Designing a minibinder against thiopurine S-methyltransferase

The target is a thiopurine S-methyltransferase from Piscirickettsiaceae, a member of an enzyme family that methylates thiopurine compounds.

Target sequence: MDAEFWHQMWERPQQGFHQPQPNDFLTRYWPSLNLNGNETVLVPLCGKSVDMNWLVQQGHSVLGVELSQKALDAFVSEHQLVSEPLEHAVFDGHQTAEMRLFCGDFFKLSEEDCRDVKAFYDRAALVALPSDMRQRYAVHLADICAENVTGLLVVMDYDQAAMSGPPFSVSDAEVEQLFSESFELQKIASATAERKGVEVTESVYVCQRKNR

The starting binder is a helical protein of 67 residues: MKTPQEILESARDGADFYEDPDEAISALLRYLSFQGVDEEILDELDEAEDLEEFFEVLEEWAEEQDQ

Modelled complex:
């Protein structure tokens, strides 16, 4: 074995295969949507979330939307996905056999882009937004979701005076205010824990898009 | 309306919420975009290799806005 071979090995970092785990609320409560298991799932503001891989493992196709090109490139590279450039008039991104990863502004995502979407998964998306943007987000999500689309929404509630965010506090009352005109809502779980000395309650909602 | 310094402080607090620095950067880019930070600055922030570089860029932006 020659010295050049060993030299090249040292110039390429060896990474451990420690992978983050899918979110416990997702894995536990996704069955509550009563889906067939092959539906296309919208994941807004998806980042490089491993939850998208979990959804594919369940049999779903995923439509992810994320502003950061670097995050989507890292997701594709780190999971060794075989991808082609996304072919789209507005968005750049990646396309695989099971995923369409739209790189761009969520508010430019159209109803036509989402015509095959039957479910959504909102974790770390709504709570990433300042208060005035959460109203706009909820309206847009409702506009692009067809009748009877179902979704899983994970929010957190805490004393906003104790932590400035992001992520921001979104109470049960605010979830009702933001979504109830457009979605049937069912709170199916709640868990309280302490984070950075502040009591945080996480809640899980099943959402179903009402008739237009 | 938040000042640039208030935006910077919120971003610092938000970064601590995430265990994965890449997840933190992605979430903060979403937050900063909604706060109206210029697209040119967001592109520079998106290119940061880690949180230290990310906050060096954001701190410089905040200082320039206070002019």
């Amino acid at each position: 074995m020659d010295a050049e071979f060993w030299h090249q090995m040292w110039e390429r970092p060896q990474q451990g295969f420690h992978q983050p785990q899918p979110n416990d609320f997702l894995t536990r409560y996704w069955p509550s949507l009563n889906l067939n298991g092959n539906e296309t799932v919208l994941v807004p503001l998806c980042g490089k979330s491993v939850d998208m891989n979990w959804l594919v493992q369940q049999g779903h196709s995923v439509l992810g939307v994320e502003l950061s090109q670097k995050a989507l490139d890292a997701f594709v590279s780190e999971h060794q996905l075989v991808s082609e450039p996304l072919e789209h008039a507005v968005f750049d991104g990646h396309q695989t056999a099971e995923m369409r990863l739209f790189c761009g502004d969520f508010f430019k995502l159209s109803e036509e882009d989402c015509r095959d979407v039957k479910a959504f998964y909102d974790r770390a998306a709504l709570v990433a937004l300042p208060s005035d943007m959460r109203q706009r987000y909820a309206v847009h999500l409702a506009d692009i979701c067809a009748e009877n689309v179902t979704g899983l929404l994970v929010v957190m509630d805490y004393d906003q005076a104790a932590m400035s965010g992001p992520p921001f506090s979104v109470s049960d009352a605010e979830v009702e205010q933001l979504f109830s005109e457009s979605f049937e809502l069912q709170k199916i779980a709640s868990a309280t824990a302490e984070r950075k000395g502040v009591e945080v309650t996480e809640s899980v909602y099943v959402c179903q898009r009402k008739n237009r | 309306m938040k000042t640039p310094q208030e935006i910077l402080e919120s971003a610092r607090d938000g970064a601590d919420f995430y265990e994965d620095p890449d997840e933190a950067i992605s979430a903060l880019l979403r937050y900063l975009s909604f706060q109206g930070v210029d697209e040119e600055i967001l592109d520079e922030l998106d290119e940061a290799e880690d949180l230290e570089e990310f906050f060096e860029v954001l701190e410089e932006w905040a200082e320039e806005q206070d002019q």

The site on the target consists largely of loops, including Leu45 to Lys48 and Met163 to Phe168, bordered by short stretches of helix and strand. All structures and binding outcomes here come from computation, not measurement. Each round mutates the best binder so far, called the parent sequence, and is compared with it.

Should I expect Y31A/E47H to leave binding to the target intact, or change it? Leave it intact, by prediction. Ala31 in the binder's second helix still touches target Pro166 but loses Phe168, and His47 gives up a backbone hydrogen bond to target Lys70. New contacts with target Gly165 and Pro130 may compensate. The parent sequence stays.

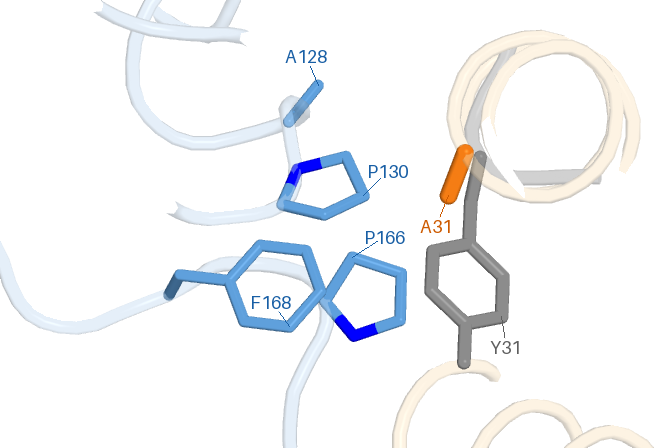
Y31A beside target Pro166 and Phe168, with the old side chain gray, the new one orange and target residues blue. Throughout, dashed lines are the polar contacts of just the one model drawn; a bond that most other predictions lack is treated as absent in the text.

Is S10Q/S33I deleterious to binding of the target? No, it is predicted to be neutral. Both serines only graze the target. The longer Gln10, in the first helix, hydrogen-bonds to the backbone of target Ser164 and Gly165, while Ile33, in the second, rests against target Leu67. The added contacts bring no evident gain, and neither mutation is kept.

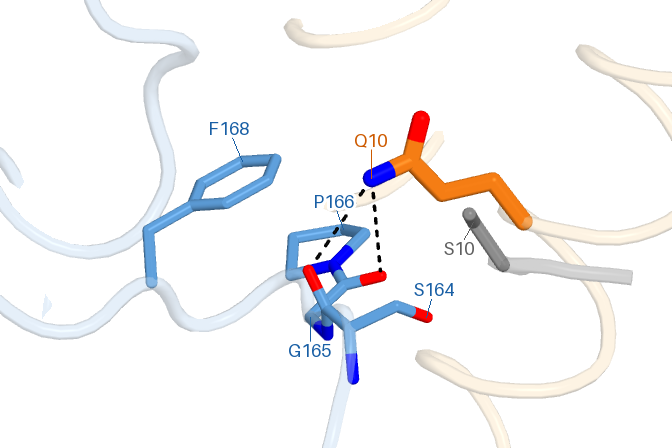
S10Q with target Ser164, Gly165 and Pro166.

Does the F34Y variant bind the target less well than the parent sequence? No, just as well in the model. Binder Phe34 lies in a greasy patch of target Phe107, Leu129, Pro130 and Met133. Tyrosine keeps all but Pro130, and its hydroxyl finds no hydrogen-bond partner on the target. The parent sequence is unchanged.

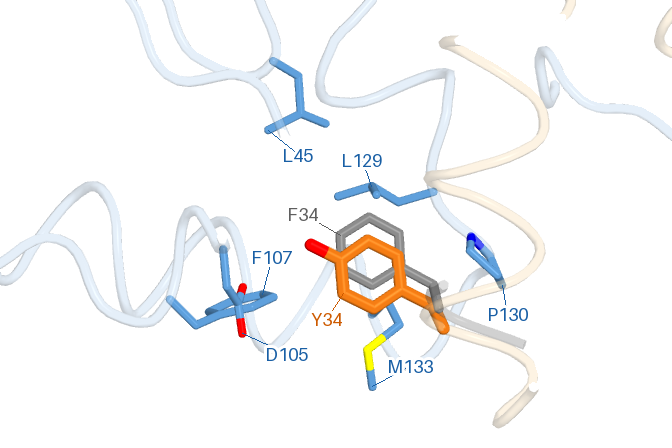
F34Y among target Phe107, Leu129, Pro130 and Met133.

Would the F17W/S33F variant bind the target less well than the parent sequence? No, it is expected to bind better. Binder Phe17, in the first helix, meets target Met156, Pro167 and Arg195. The larger tryptophan also reaches Tyr158, Met163 and Val200, and its backbone hydrogen-bonds to Arg195. Phe33 lies against target Leu67 and Asp105. Both probably bury more surface, though their shares cannot be separated. This variant becomes the parent sequence.

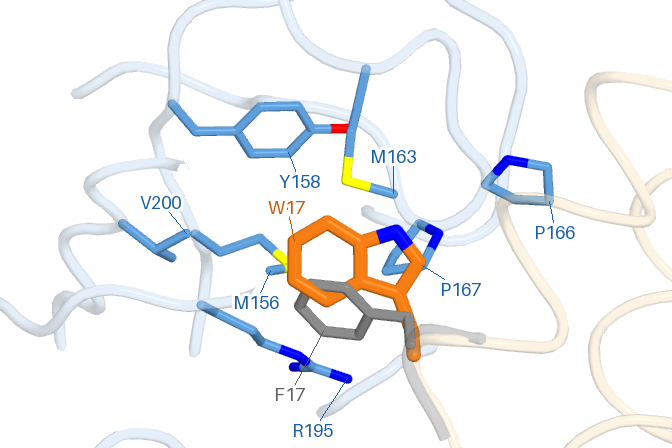
F17W with target Met156, Tyr158, Met163, Pro167, Arg195 and Val200.

Verdict on D13E/R30S? Strongly beneficial, as computed. Binder Glu13 keeps the hydrogen bond to target Ser164, and its extra length reaches Met163. Binder Arg30 had a salt bridge to target Glu66, a hydrogen bond to the Leu45 backbone and contact with Leu45 and Leu67; serine merely brushes those leucines. The binder shifts position, and Trp17 loses target Tyr158. Shedding a bulky charged side chain may let the binder seat better, but neither mutation is tested alone. Both are carried forward.

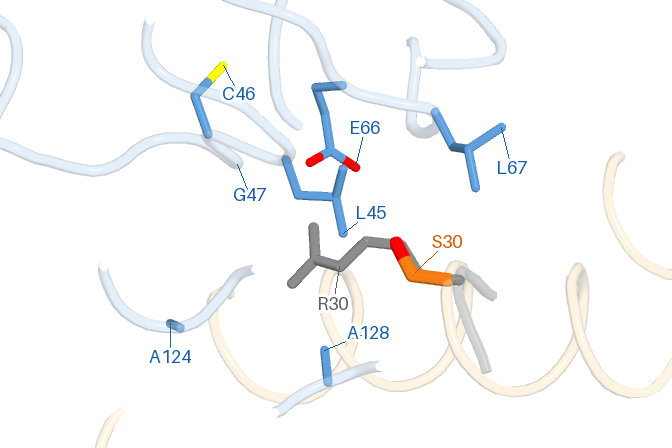
R30S with target Leu45, Glu66 and Leu67.

Should I expect E13L to leave binding to the target intact, or change it? Change it for the worse, the model says. Leucine cannot make the glutamate's hydrogen bond to target Ser164, and it only skims Met163. Although binder Trp17 regains target Tyr158, the loss suggests that position 13 needs a polar tip. Glu13 stays.

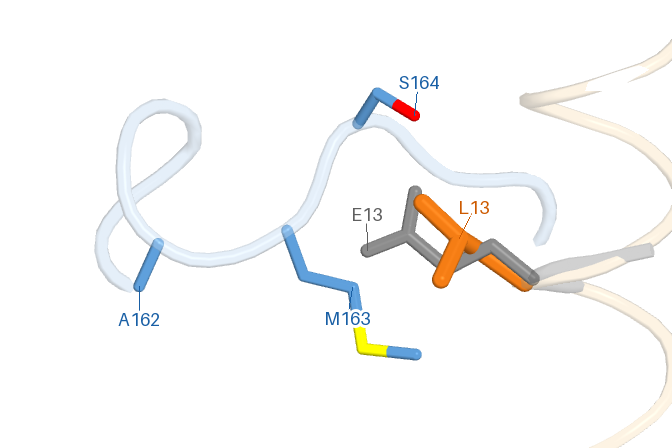
E13L beside target Met163 and Ser164.

Is F33M/E52L deleterious to binding of the target? No, the prediction is neutral. Flexible, nonpolar Met33 covers target Leu67 and Asp105 as phenylalanine does, so an aromatic ring seems optional here. Position 52, in the binder's fourth helix, has no lasting contact either way. Added contacts with target Lys196 and Lys70 bring no clear benefit, and the parent sequence stands.

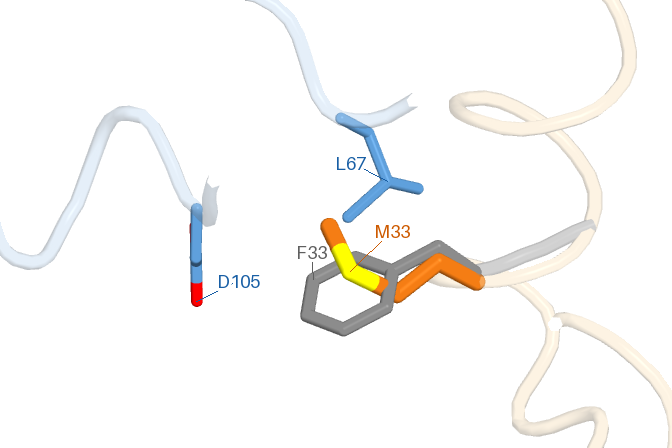
F33M against target Leu67 and Asp105.

Does the F34Y variant, made from the current parent sequence, bind the target less well? No, it is predicted to bind better. The ring again touches target Phe107, Leu129 and Met133, but the tyrosine now also hydrogen-bonds to target Asp105. The intervening mutations and the binder's shift have probably brought this partner within reach, which shows why a once neutral mutation can be worth repeating. Tyr34 joins the parent sequence.

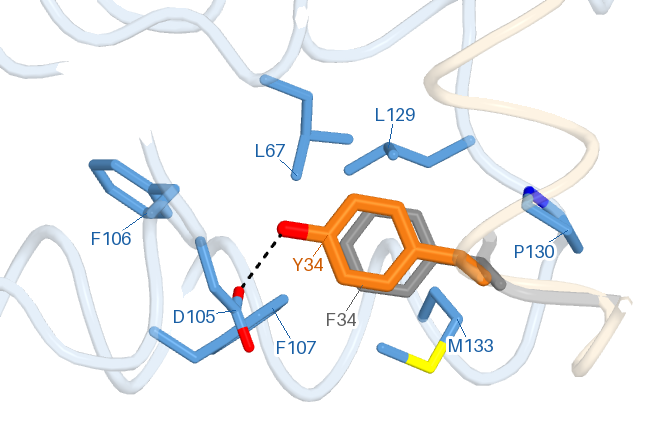
F34Y with target Asp105, Phe107, Leu129 and Met133.

Would the E23R/D46E variant bind the target less well than the parent sequence? Yes, less well by prediction. Binder Glu23, in the second helix, forms a salt bridge with target Arg123, and arginine puts like charges together instead. In the third helix, Glu46 keeps the aspartate's hydrogen bonds to target Ser68 and Gln69 and adds one to the Lys70 backbone. Charge repulsion is the likelier culprit, though it is not isolated. Both mutations are dropped.

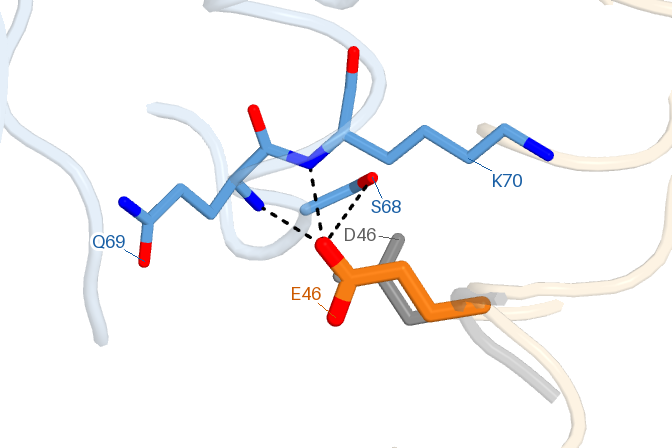
D46E with target Ser68, Gln69 and Lys70.

Verdict on Y31W? Neutral, as modelled. Tryptophan meets the same target residues as tyrosine, Pro130, Pro166 and Phe168, while binder Gln35 slips off Pro130. The bigger ring apparently fits without finding anything new, and Tyr31 remains.

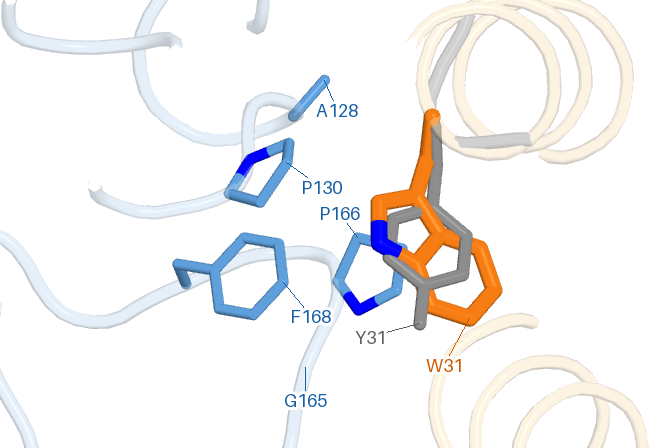
Y31W among target Pro130, Pro166 and Phe168.

Should I expect S30Q/D43R to leave binding to the target intact, or change it? Leave it intact, according to the computation. Like serine, binder Gln30 touches target Leu45, and it adds Leu67 and a hydrogen bond to Glu66. Position 43, in the third helix, makes no stable contact before or after. Lost contacts with target Lys196 and Pro130 may offset the gains. Position 30 thus seems to have room for more than serine, but the parent sequence stays.

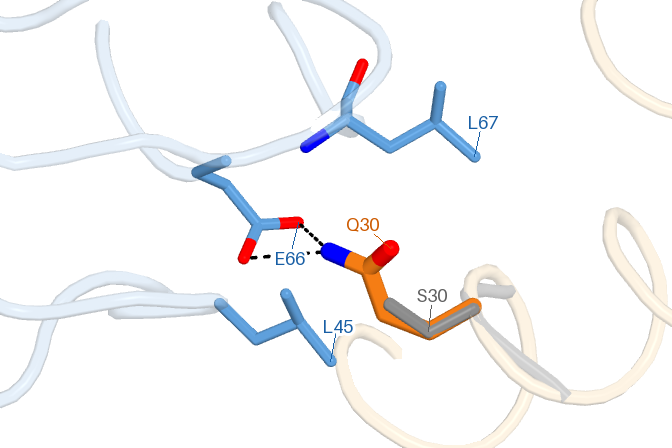
S30Q with target Leu45, Glu66 and Leu67.

Is F33L/Y34Q deleterious to binding of the target? Yes, it is predicted to be deleterious. Binder Leu33 still covers target Leu67 and Asp105. Gln34 touches target Phe107, Pro130 and Met133 but loses Leu129 and the hydrogen bond to Asp105. Since methionine was tolerated at 33, replacing the ring at 34 with a polar chain is the more plausible cause. The pair is discarded.

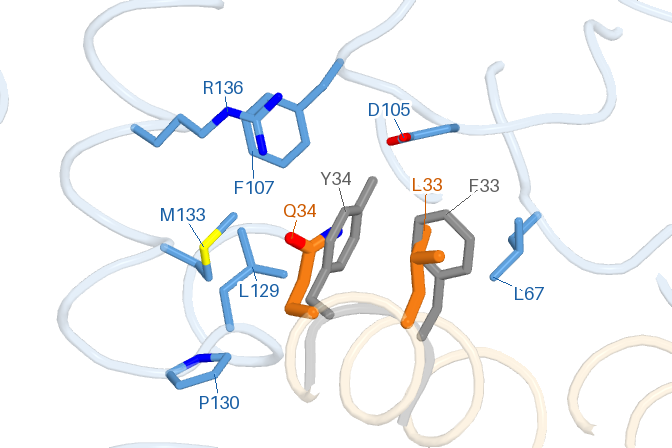
Y34Q and F33L with target Leu67, Asp105, Phe107, Leu129 and Met133.

Does the D46S/E49D variant bind the target less well than the parent sequence? No, about as well in the model. Binder Ser46 lacks the aspartate's hydrogen bonds to target Ser68 and Gln69, while Asp49, in the following loop, preserves the salt bridge to target Lys70. Those hydrogen bonds may be worth little because water can replace them. Neither mutation is adopted.

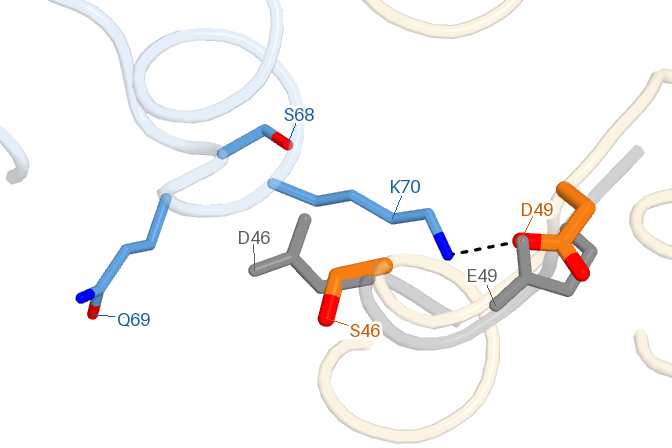
D46S and E49D near target Ser68, Gln69 and Lys70.

Would the K2R/D22A variant bind the target less well than the parent sequence? No, it is expected to bind about as well. Near the binder's N-terminus, Arg2 gains a hydrogen bond to the backbone of target Ser164. Ala22 still touches target Lys48, losing the salt bridge but also escaping the like charge of target Glu78. These effects may cancel, and the parent sequence is retained.

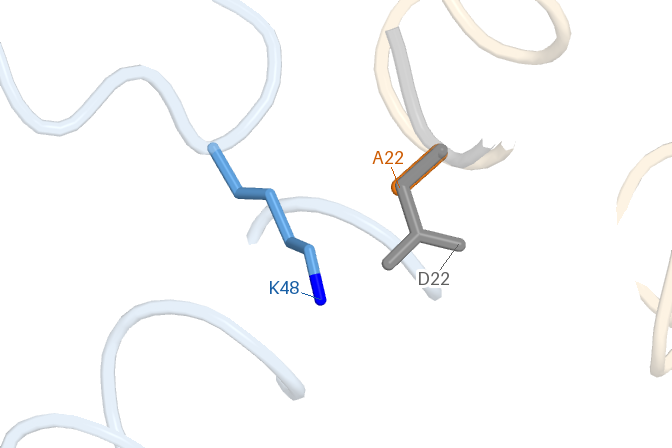
D22A next to target Lys48.

Verdict on G14Y/Y31I? Strongly detrimental, by prediction. Binder Gly14 faces target Met163, Pro166 and Pro167, and tyrosine puts a large ring against Pro166. Ile31 trades target Pro130, Pro166 and Phe168 for Ala128. In the first helix, binder Ser10, Glu13 and Trp17 lose contact with target Ser164, Met163 and Val198, respectively. Because alanine at 31 was tolerated in an earlier background, Tyr14 may be wedging this helix away, though the branched isoleucine could also contribute. Neither is kept.

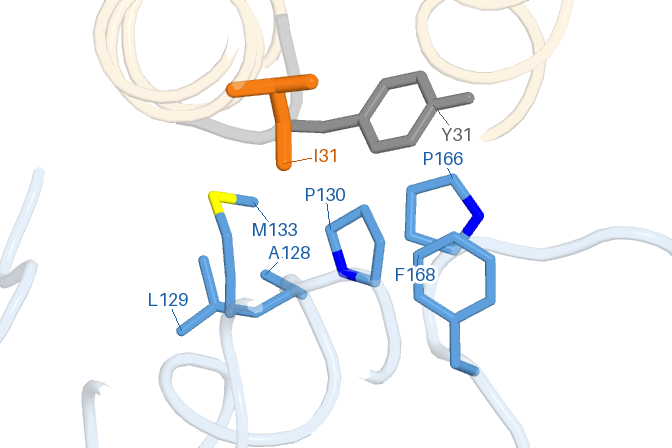
Y31I with target Ala128, Pro130, Pro166 and Phe168.

The best design overall carries D13E/F17W/R30S/S33F/F34Y. It is predicted to bind far better than the starting binder, and its modelled interface is a confident one.

Final sequence: MKTPQEILESAREGADWYEDPDEAISALLSYLFYQGVDEEILDELDEAEDLEEFFEVLEEWAEEQDQ

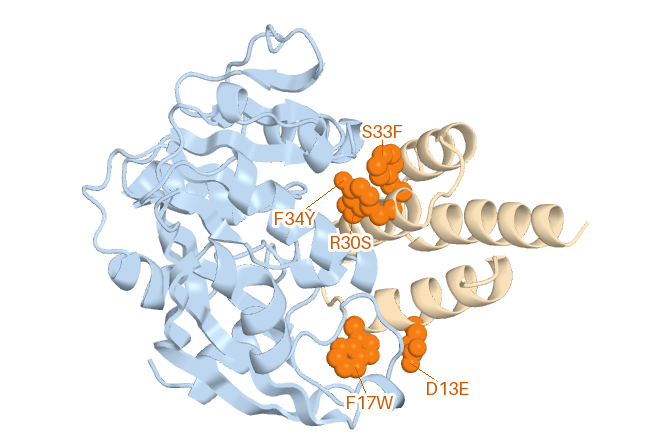
The final complex, with the target pale blue, the binder pale orange and side chains that differ from the start as orange spheres.

The predictions favor a binder that grips two largely nonpolar patches of this target. The first helix offers tryptophan at 17 to target Met156, Tyr158, Met163, Pro167 and Val200, with glutamate at 13 to hydrogen-bond to target Ser164. The second offers tyrosine at 34, its ring against target Phe107, Leu129 and Met133 and its hydroxyl toward Asp105. Alongside these, the predictions favor phenylalanine or methionine at binder position 33, tyrosine or tryptophan at 31, an uncharged serine or glutamine at 30, and an acid at 23 facing target Arg123. The polar contacts of binder positions 22 and 46 appear more negotiable.

The models argue against leucine at binder position 13. With less certainty, since these mutations came in pairs, they also argue against a positive charge at 23, glutamine at 34, and a bulky residue at 14 combined with isoleucine at 31.